# Fitting a helical minibinder to sigma-70

The surface this binder covers on RNA polymerase subunit sigma-70 is part helix and part strand. Valines, leucines and an isoleucine offer nonpolar footholds, with positively charged lysines and arginines among them. The binder, 83 residues long, meets this surface with its second and third helices.

Target sequence: MAGKALTRTEVRESLLAGLRARGAECDHDADLVNDYMSLWDAKKKLVTDIRKRGVNYEDVSSVGVPMRKANPSVKELVMVNRQMLSIRRELGLGALGDSEGCDDAL

Starting binder: DELKEALAKLSDEEAAEYLLDRIDEATEEFFDLEEKLAKAGGDESKVEEIEEMWEENTKALQKLLDAYAEVEEELEKKKKKKK

Backbone model:
Amino acid sequence: MAGKALTRTEVRESLLAGLRARGAECDHDADLVNDYMSLWDAKKKLVTDIRKRGVNYEDVSSVGVPMRKANPSVKELVMVNRQMLSIRRELGLGALGDSEGCDDAL
Amino acid sequence: DELKEALAKLSDEEAAEYLLDRIDEATEEFFDLEEKLAKAGGDESKVEEIEEMWEENTKALQKLLDAYAEVEEELEKKKKKKK
């Protein structure tokens, strides 16, 4: 039951293993993997903030009344997650047959 | 659609609390799915299954956050008018 958080390297290697299983390994995929890892880094900071301040926290409204508010890091986490999912989908669609690289003039 | 119907039955204050609780639940599921995805590795069948759940969770969380933003805006307007 050890560690729920994988290391950065373990996450990257799991992504690369998926690419090898699909046989789709090119320079564009490597750039996407790097982008994914940058987003993963950002996600980690957002998770840390959410654990620190909570998903919601008490704040003061524009008229000075305390009220609960959603942590803005949750919204950013959703955006980061959507981008990471988009990258994973693009990596799964990295088949060379539909690339314009095979037919550069067009 | 089910979300909008549930919210229509609630006051703005009740809706805010409801949405915050649902956002918390969806965020916990997000963390669980992230761990499962990392553990799936190169097993494309598991990856696709987890990605579908991840996408559904992300859409649900986005809807919750959008709805919450509307409720928060209405609460701010009401408090300004009471002055």
């Amino acid at each position: 039951m050890a560690g729920k958080a994988l290391t950065r390297t373990e996450v990257r290697e799991s992504l690369l293993a998926g690419l090898r299983a699909r046989g789709a390994e090119c320079d564009h995929d490597a750039d996407l993997v790097n982008d994914y890892m940058s987003l993963w880094d950002a996600k980690k900071k957002l998770v840390t903030d959410i654990r620190k301040r909570g998903v919601n926290y008490e704040d003061v409204s524009s008229v000075g009344v305390p009220m609960r508010k959603a942590n803005p890091s949750v919204k950013e986490l959703v955006m980061v997650n959507r981008q990471m999912l988009s990258i994973r989908r693009e990596l799964g669609l990295g088949a060379l047959g539909d690339s314009e690289g095979c037919d550069d003039a067009l | 659609d089910e979300l909008k119907e549930a919210l229509a039955k609630l006051s703005d204050e009740e809706a805010a609390e409801y949405l915050l609780d649902r956002i918390d639940e969806a965020t916990e599921e997000f963390f669980d799915l992230e761990e499962k995805l990392a553990k799936a590795g190169g097993d494309e069948s598991k990856v696709e299954e987890i990605e579908e759940m991840w996408e559904e969770n992300t859409k649900a969380l986005q809807k919750l956050l959008d709805a919450y933003a509307e409720v928060e805006e209405e609460l701010e307007k009401k408090k300004k008018k009471k002055k």

Each round makes substitutions in the current lead, initially the starting binder, and is compared with it. All structures and binding effects here come from computer prediction, not laboratory measurement.

## Round 1: E13R + T58L

Binder E13, in helix 2, has no lasting contact, while T58, in helix 3, rests against target R82. The pair is predicted to stabilize the complex and becomes the current lead.

R13 only grazes target M67, but L58 reaches V78, N81 and R82. Leucine's longer nonpolar side chain plausibly covers this target helix better, though neither substitution is tested alone.

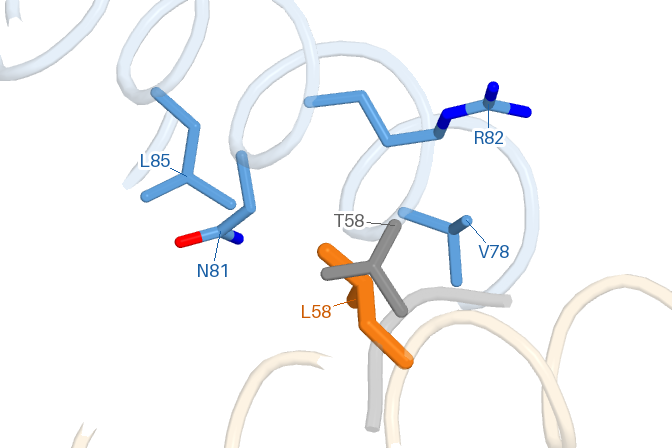
T58L near target V78, N81, R82 and L85, with the old side chain gray, the new one orange and target residues blue. The close-ups each come from a single predicted structure, whose polar contacts are dashed; the text follows the consensus of the predictions, so the two can differ.

## Round 2: L20M + E55D

Binder L20 touches target N56, R68 and A70, and E55 lies against target L85 while forming a salt bridge with R89. Predicted binding is essentially unchanged, so the current lead stays.

The binder repositions, with M20 against target V55. D55 keeps L85 but loses R89, and the salt bridges to target R68 disappear. New contacts with target L77, R88 and L93 may compensate.

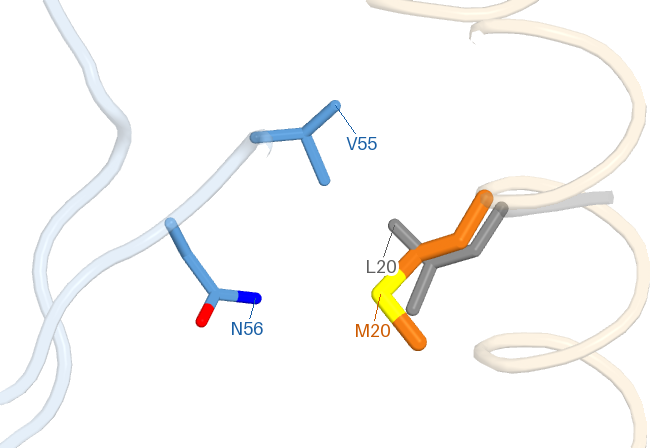
L20M near target V55 and N56, with the old binder laid onto the new pose.

## Round 3: L61V

Binder L61, in helix 3, spans target V74 and V78. The variant ranks worse and is dropped.

Valine retains only V78. It is nonpolar like leucine, but apparently too short to cover both target valines.

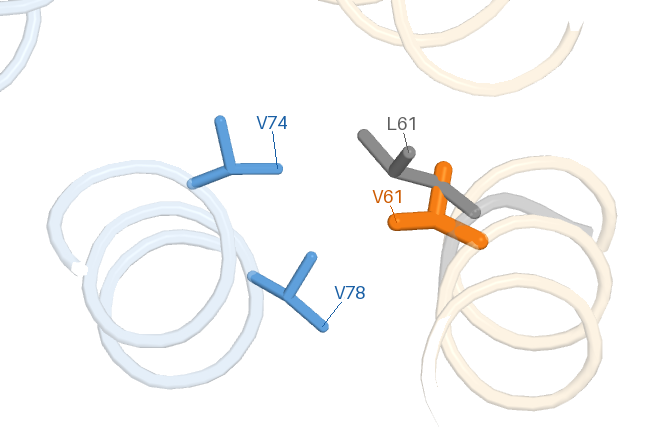
L61V beside target V74 and V78.

## Round 4: I23A + E34S

In binder helix 2, I23 brushes target V55 and V74, and E34 forms a salt bridge with target K43. This combination is computed to be strongly unfavorable and is discarded.

The model finds no reliable placement for the binder. Alanine removes nonpolar bulk and serine removes a charge, and either loss could be responsible.

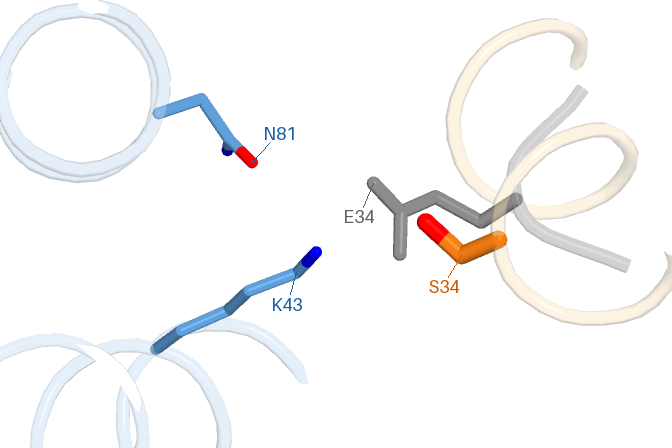
E34S with target K43 and N81.

## Round 5: K79L

Binder K79, late in helix 3, makes only glancing contact with target S61. With leucine, predicted binding is stronger, and the substitution joins the current lead.

L79 settles against target V65, while binder E76 gains hydrogen bonds to target S62. A nonpolar side chain likely suits this strand's valine better than a charged one.

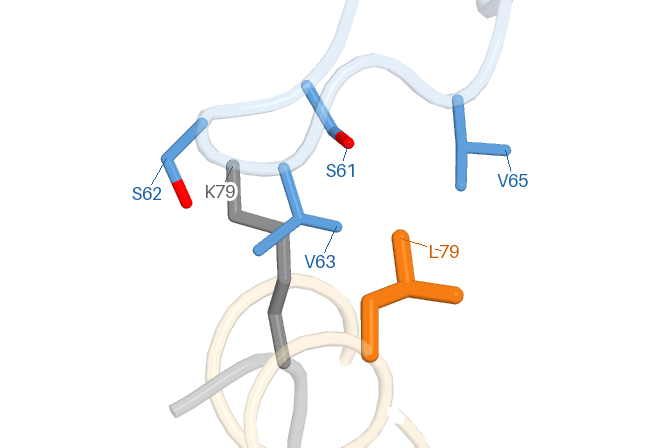
K79L among target S61, S62, V63 and V65.

## Round 6: L58F + L79Y

Binder L58 covers target V78, N81 and R82, and L79 meets target V65. The variant scores far below the current lead and is set aside.

F58 keeps the same partners, and Y79 adds target S61 and V63. The contacts do not explain the drop, although the rings may fit less comfortably than leucines.

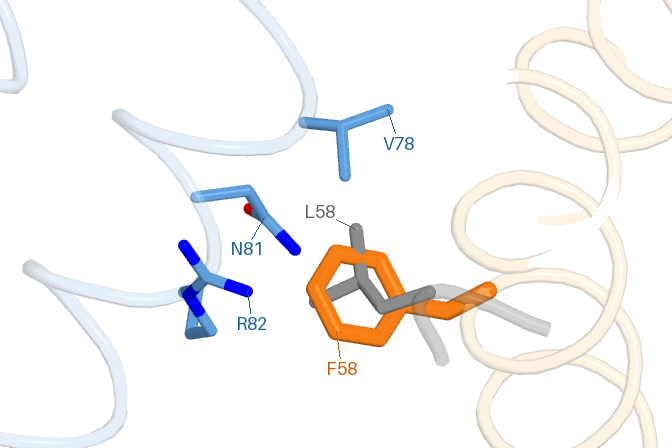
L58F against target V78, N81 and R82.

## Round 7: E17K

Binder E17, in helix 2, pairs with target R68. Reversing its charge is predicted to destabilize the complex, so glutamate stays.

K17 finds no lasting partner, and binder D21 also loses its salt bridge to R68. The target arginine probably needs negative charge opposite it.

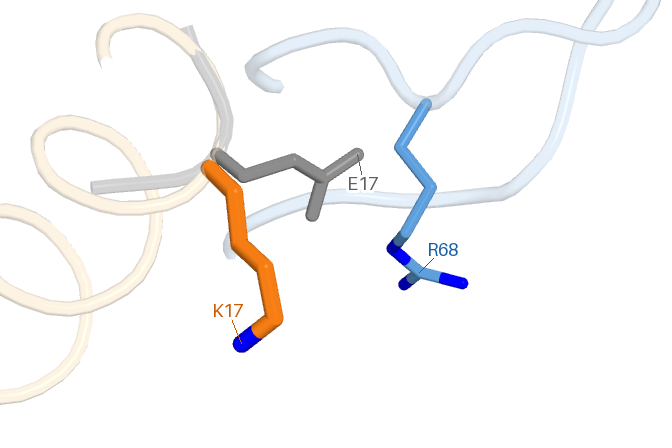
E17K near target R68.

## Round 8: L58F + Y68F

Binder L58 sits on target V78, N81 and R82, while Y68 touches target A70 and hydrogen-bonds to its backbone. Predicted binding is much weaker, and neither substitution is kept.

F58 now meets target N81 and L85. F68 touches target K69 and A70 but lacks the hydroxyl for the hydrogen bond. L58F also appears in round 6's steep decline, making it a suspect without isolating it.

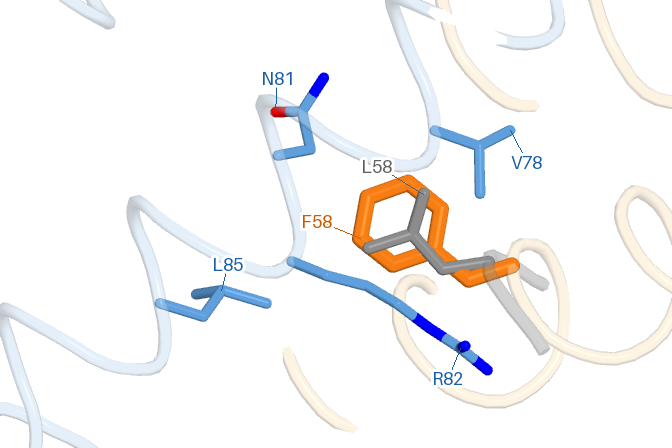
L58F with target V78, N81, R82 and L85.

## Round 9: E34D + E76K

Binder E34 pairs with target K43, and E76 touches target S61 and hydrogen-bonds to the side chain and backbone of S62. The pair ranks worse and is rejected.

D34 preserves the salt bridge, whereas K76 disengages and binder L79 loses target V65. This points toward E76K, since lysine cannot accept hydrogen bonds as glutamate does, but E34D may contribute.

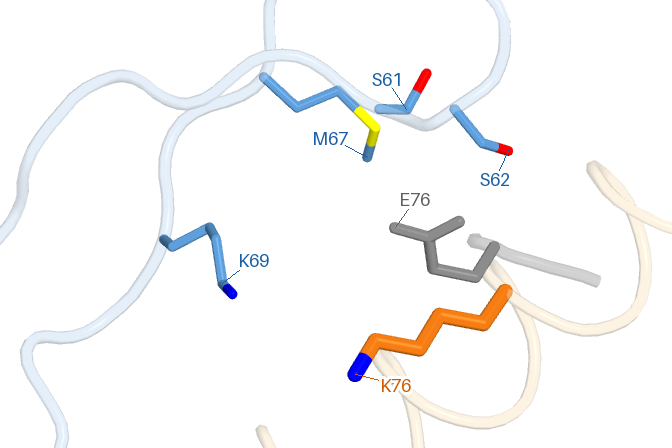
E76K near target S61, S62, M67 and K69.

## Round 10: L61K + E72M

Binder L61 lies across target V74 and V78, and E72 skims target M67 and K69. The change is computed to be unfavorable, leaving the current lead in place.

M72 still only skims M67, and K61 holds V78 alone. As in round 3, losing V74 is a plausible cause, here with a charge added beside nonpolar surface.

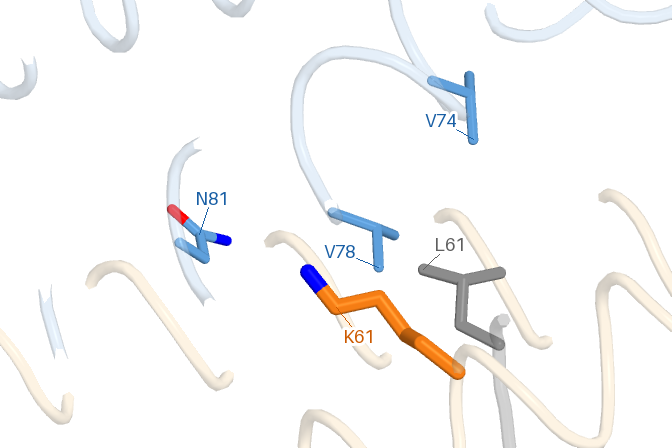
L61K beside target V74, V78 and N81.

## Round 11: L65K

Binder L65, in helix 3, nestles against target V74, K75 and V78. Lysine is predicted to destabilize the complex severely and is not adopted.

No dependable binding arrangement emerges. A positive charge between valines and beside the target's own lysine is likely a poor match.

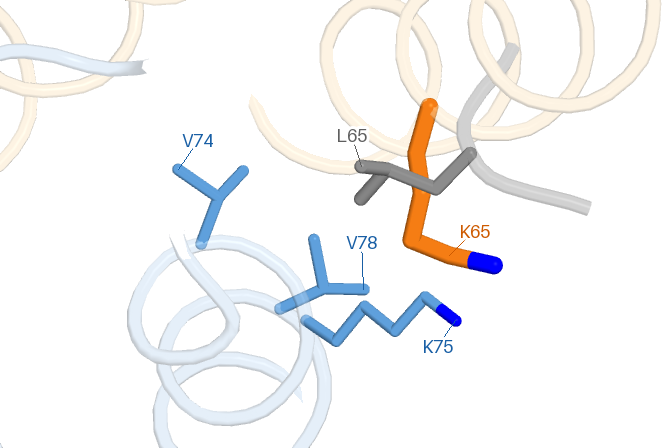
L65K with target V74, K75 and V78.

## Round 12: L65W + K83Q

Binder L65 contacts target V74, K75 and V78, while the terminal K83 has no regular partner. This variant scores above the current lead and replaces it.

W65 stretches over target A70, N71, P72, V74 and K75, and Q83 meets target V63. Binder Q62 also gains a hydrogen bond to target R82. Tryptophan's broad ring probably helps by covering more surface, though the credit may be shared.

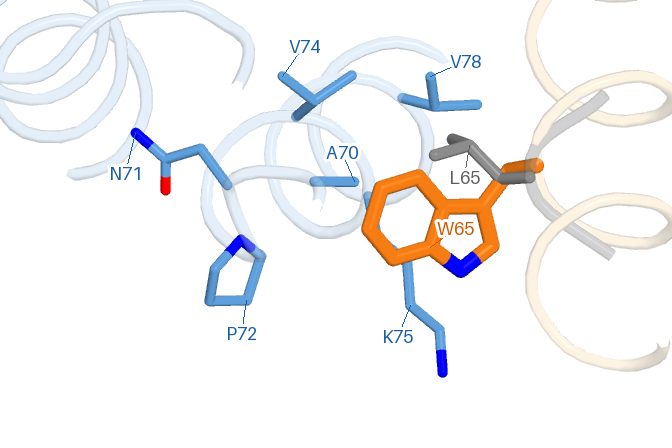
L65W among target A70, N71, P72, V74, K75 and V78.

## Round 13: D24L + K39I

In binder helix 2, D24 rests on target V55 and K39 grazes target M1. The variant ranks far worse and is abandoned.

L24 still touches V55, and I39 has no stable contact. The binder shifts, with L20 and D21 losing their hold on target R68. That rearrangement may be the cost, but its trigger is unclear.

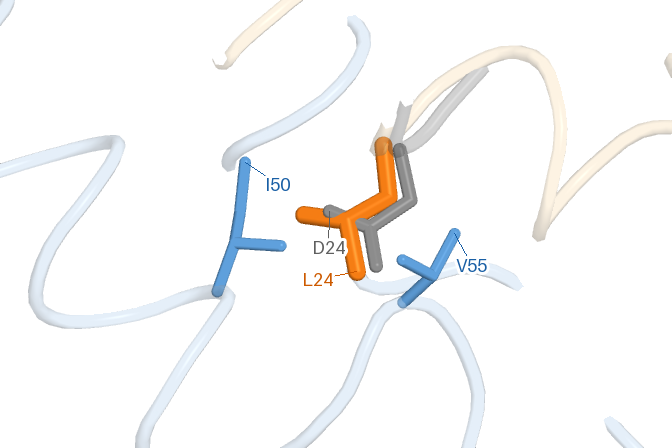
D24L near target I50 and V55, with the old binder laid onto the new pose.

## Round 14: W65F + E72F

Binder W65 covers target A70, N71, P72, V74 and K75, while E72 makes no consistent contact. Predicted binding becomes far weaker, so both residues stay.

The model cannot place this variant with confidence. Smaller size alone is an incomplete explanation, since leucine served at 65 earlier. Ring shape or the new F72 could be at fault.

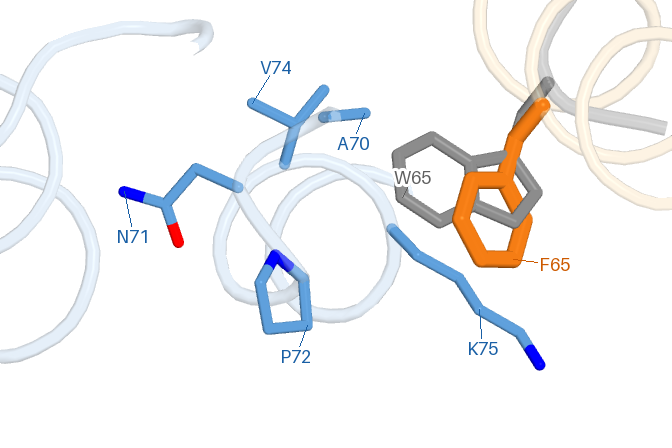
W65F near target A70, N71, P72, V74 and K75, with the variant laid onto the earlier design's pose.

## Round 15: E17V

Binder E17 makes its salt bridge with target R68. Valine scores well below the current lead, a large drop, and is discarded.

V17 has no lasting contact, and binder Q62 loses target V78 and R82. As with E17K, the missing salt bridge is the likely cause. Valine's low helix propensity may add to it.

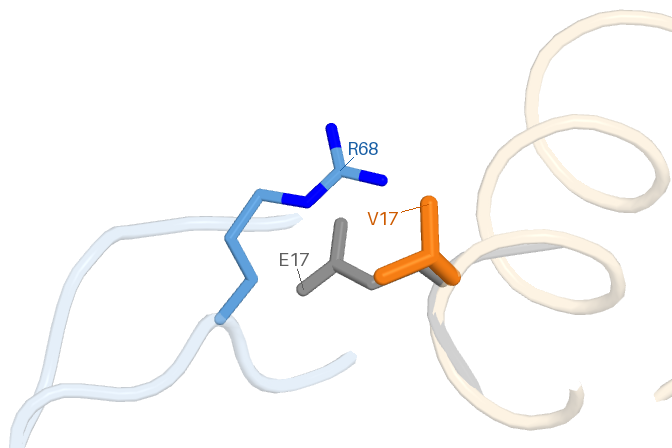
E17V near target R68.

## Round 16: D21L + E34K

Binder D21 and E34 form salt bridges with target R68 and K43, respectively. Replacing both is computed to be unfavorable, and the current lead stands.

L21 loses contact, K34 only brushes target K43 and L106, and binder E17's bridge to R68 also breaks. Lost charge pairing probably explains the result, though the two sites cannot be separated.

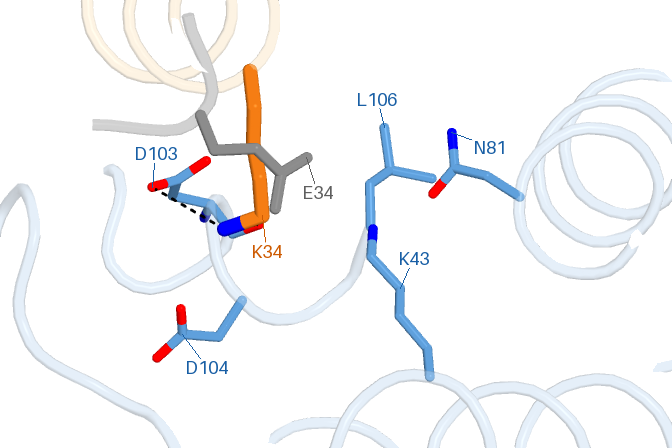
E34K with target K43, N81, D103, D104 and L106.

## Round 17: D24Q + A38V

Binder D24 touches target V55, and A38, late in helix 2, skims target M1. Together the substitutions are predicted to stabilize the complex, and both enter the current lead.

Q24 keeps V55 and adds a hydrogen bond to target N56, while V38 leans on target G3 and K4. The longer amide and the added nonpolar bulk could each help.

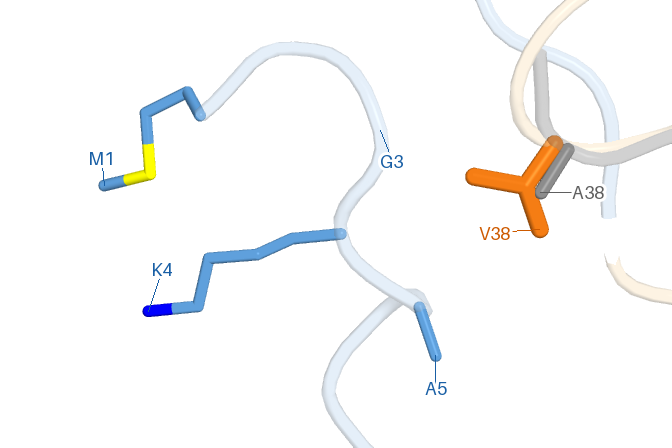
A38V beside target M1, G3, K4 and A5.

## Round 18: Q24E + Q62M

Binder Q24 touches target V55 and hydrogen-bonds to N56. Q62 does likewise with target V78 and R82. Predicted binding is weaker, so both glutamines remain.

E24 and M62 keep their valine contacts but lose the hydrogen bonds. Either loss could account for the decline.

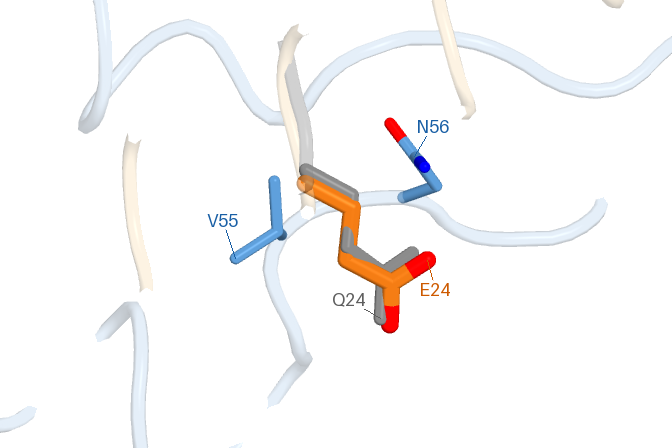
Q24E near target V55 and N56.

## Round 19: F31Y

Binder F31, in helix 2, fits against target V47, I50 and L77. Tyrosine is computed to be highly unfavorable and is not kept.

Y31 meets target V47 and R51 as the binder moves, and the salt bridges to target R68 are lost. The added hydroxyl probably sits poorly in this nonpolar patch.

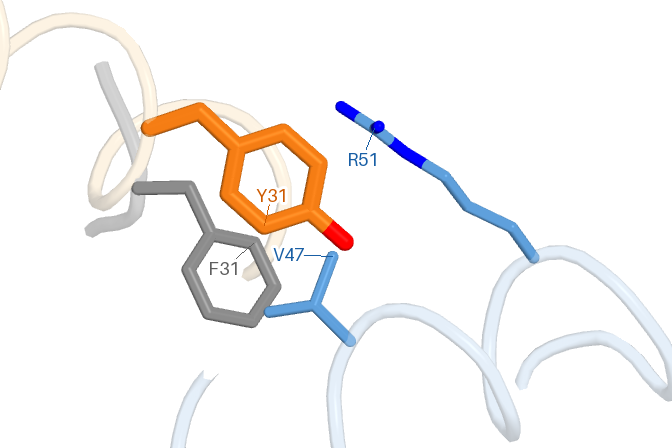
F31Y near target V47 and R51, with the old binder laid onto the new pose.

## The best design

The round 17 design is the best overall, carrying E13R + D24Q + A38V + T58L + L65W + K79L + K83Q. It ranks far better than the starting binder, with a confidently predicted interface.

Final binder: DELKEALAKLSDREAAEYLLDRIQEATEEFFDLEEKLVKAGGDESKVEEIEEMWEENLKALQKLWDAYAEVEEELEKKLKKKQ

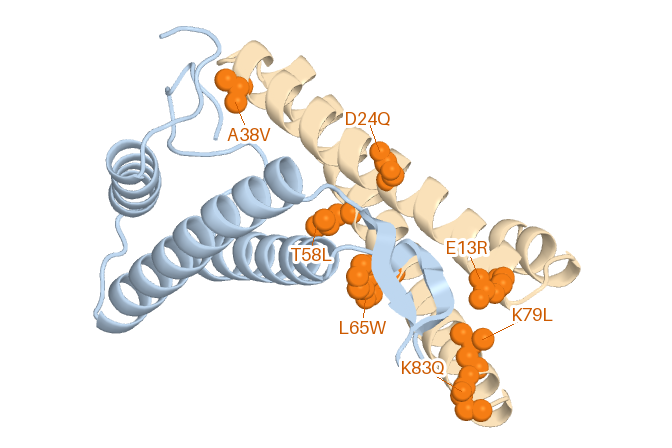
The final complex, with the target pale blue, the binder pale orange and side chains that differ from the start as orange spheres.

## What this target wants from a binder

The predictions favor a closely fitted nonpolar center. Binder F31 covers target V47, I50 and L77, while binder L58, L61 and W65 follow the target surface from R82 back to A70. Toward the edge, binder L79 suits target V65. The evidence is clearest at 31, 61, 65 and 79, where single substitutions were tested.

Around that center, the predictions favor acids opposite the target's positive charges: binder E17 and D21 at R68, and E34 at K43. Only E17 was tested alone. The best design also keeps hydrogen bonds from binder Q24, Q62, Y68 and E76 to target N56, R82, A70 and S62, respectively.

The predictions argue against removing the acid at binder position 17, adding a hydroxyl at 31, shortening 61 or putting lysine at 65. Phenylalanine at 58 and lysine at 61 or 76 also look risky, though each was tried only alongside another substitution.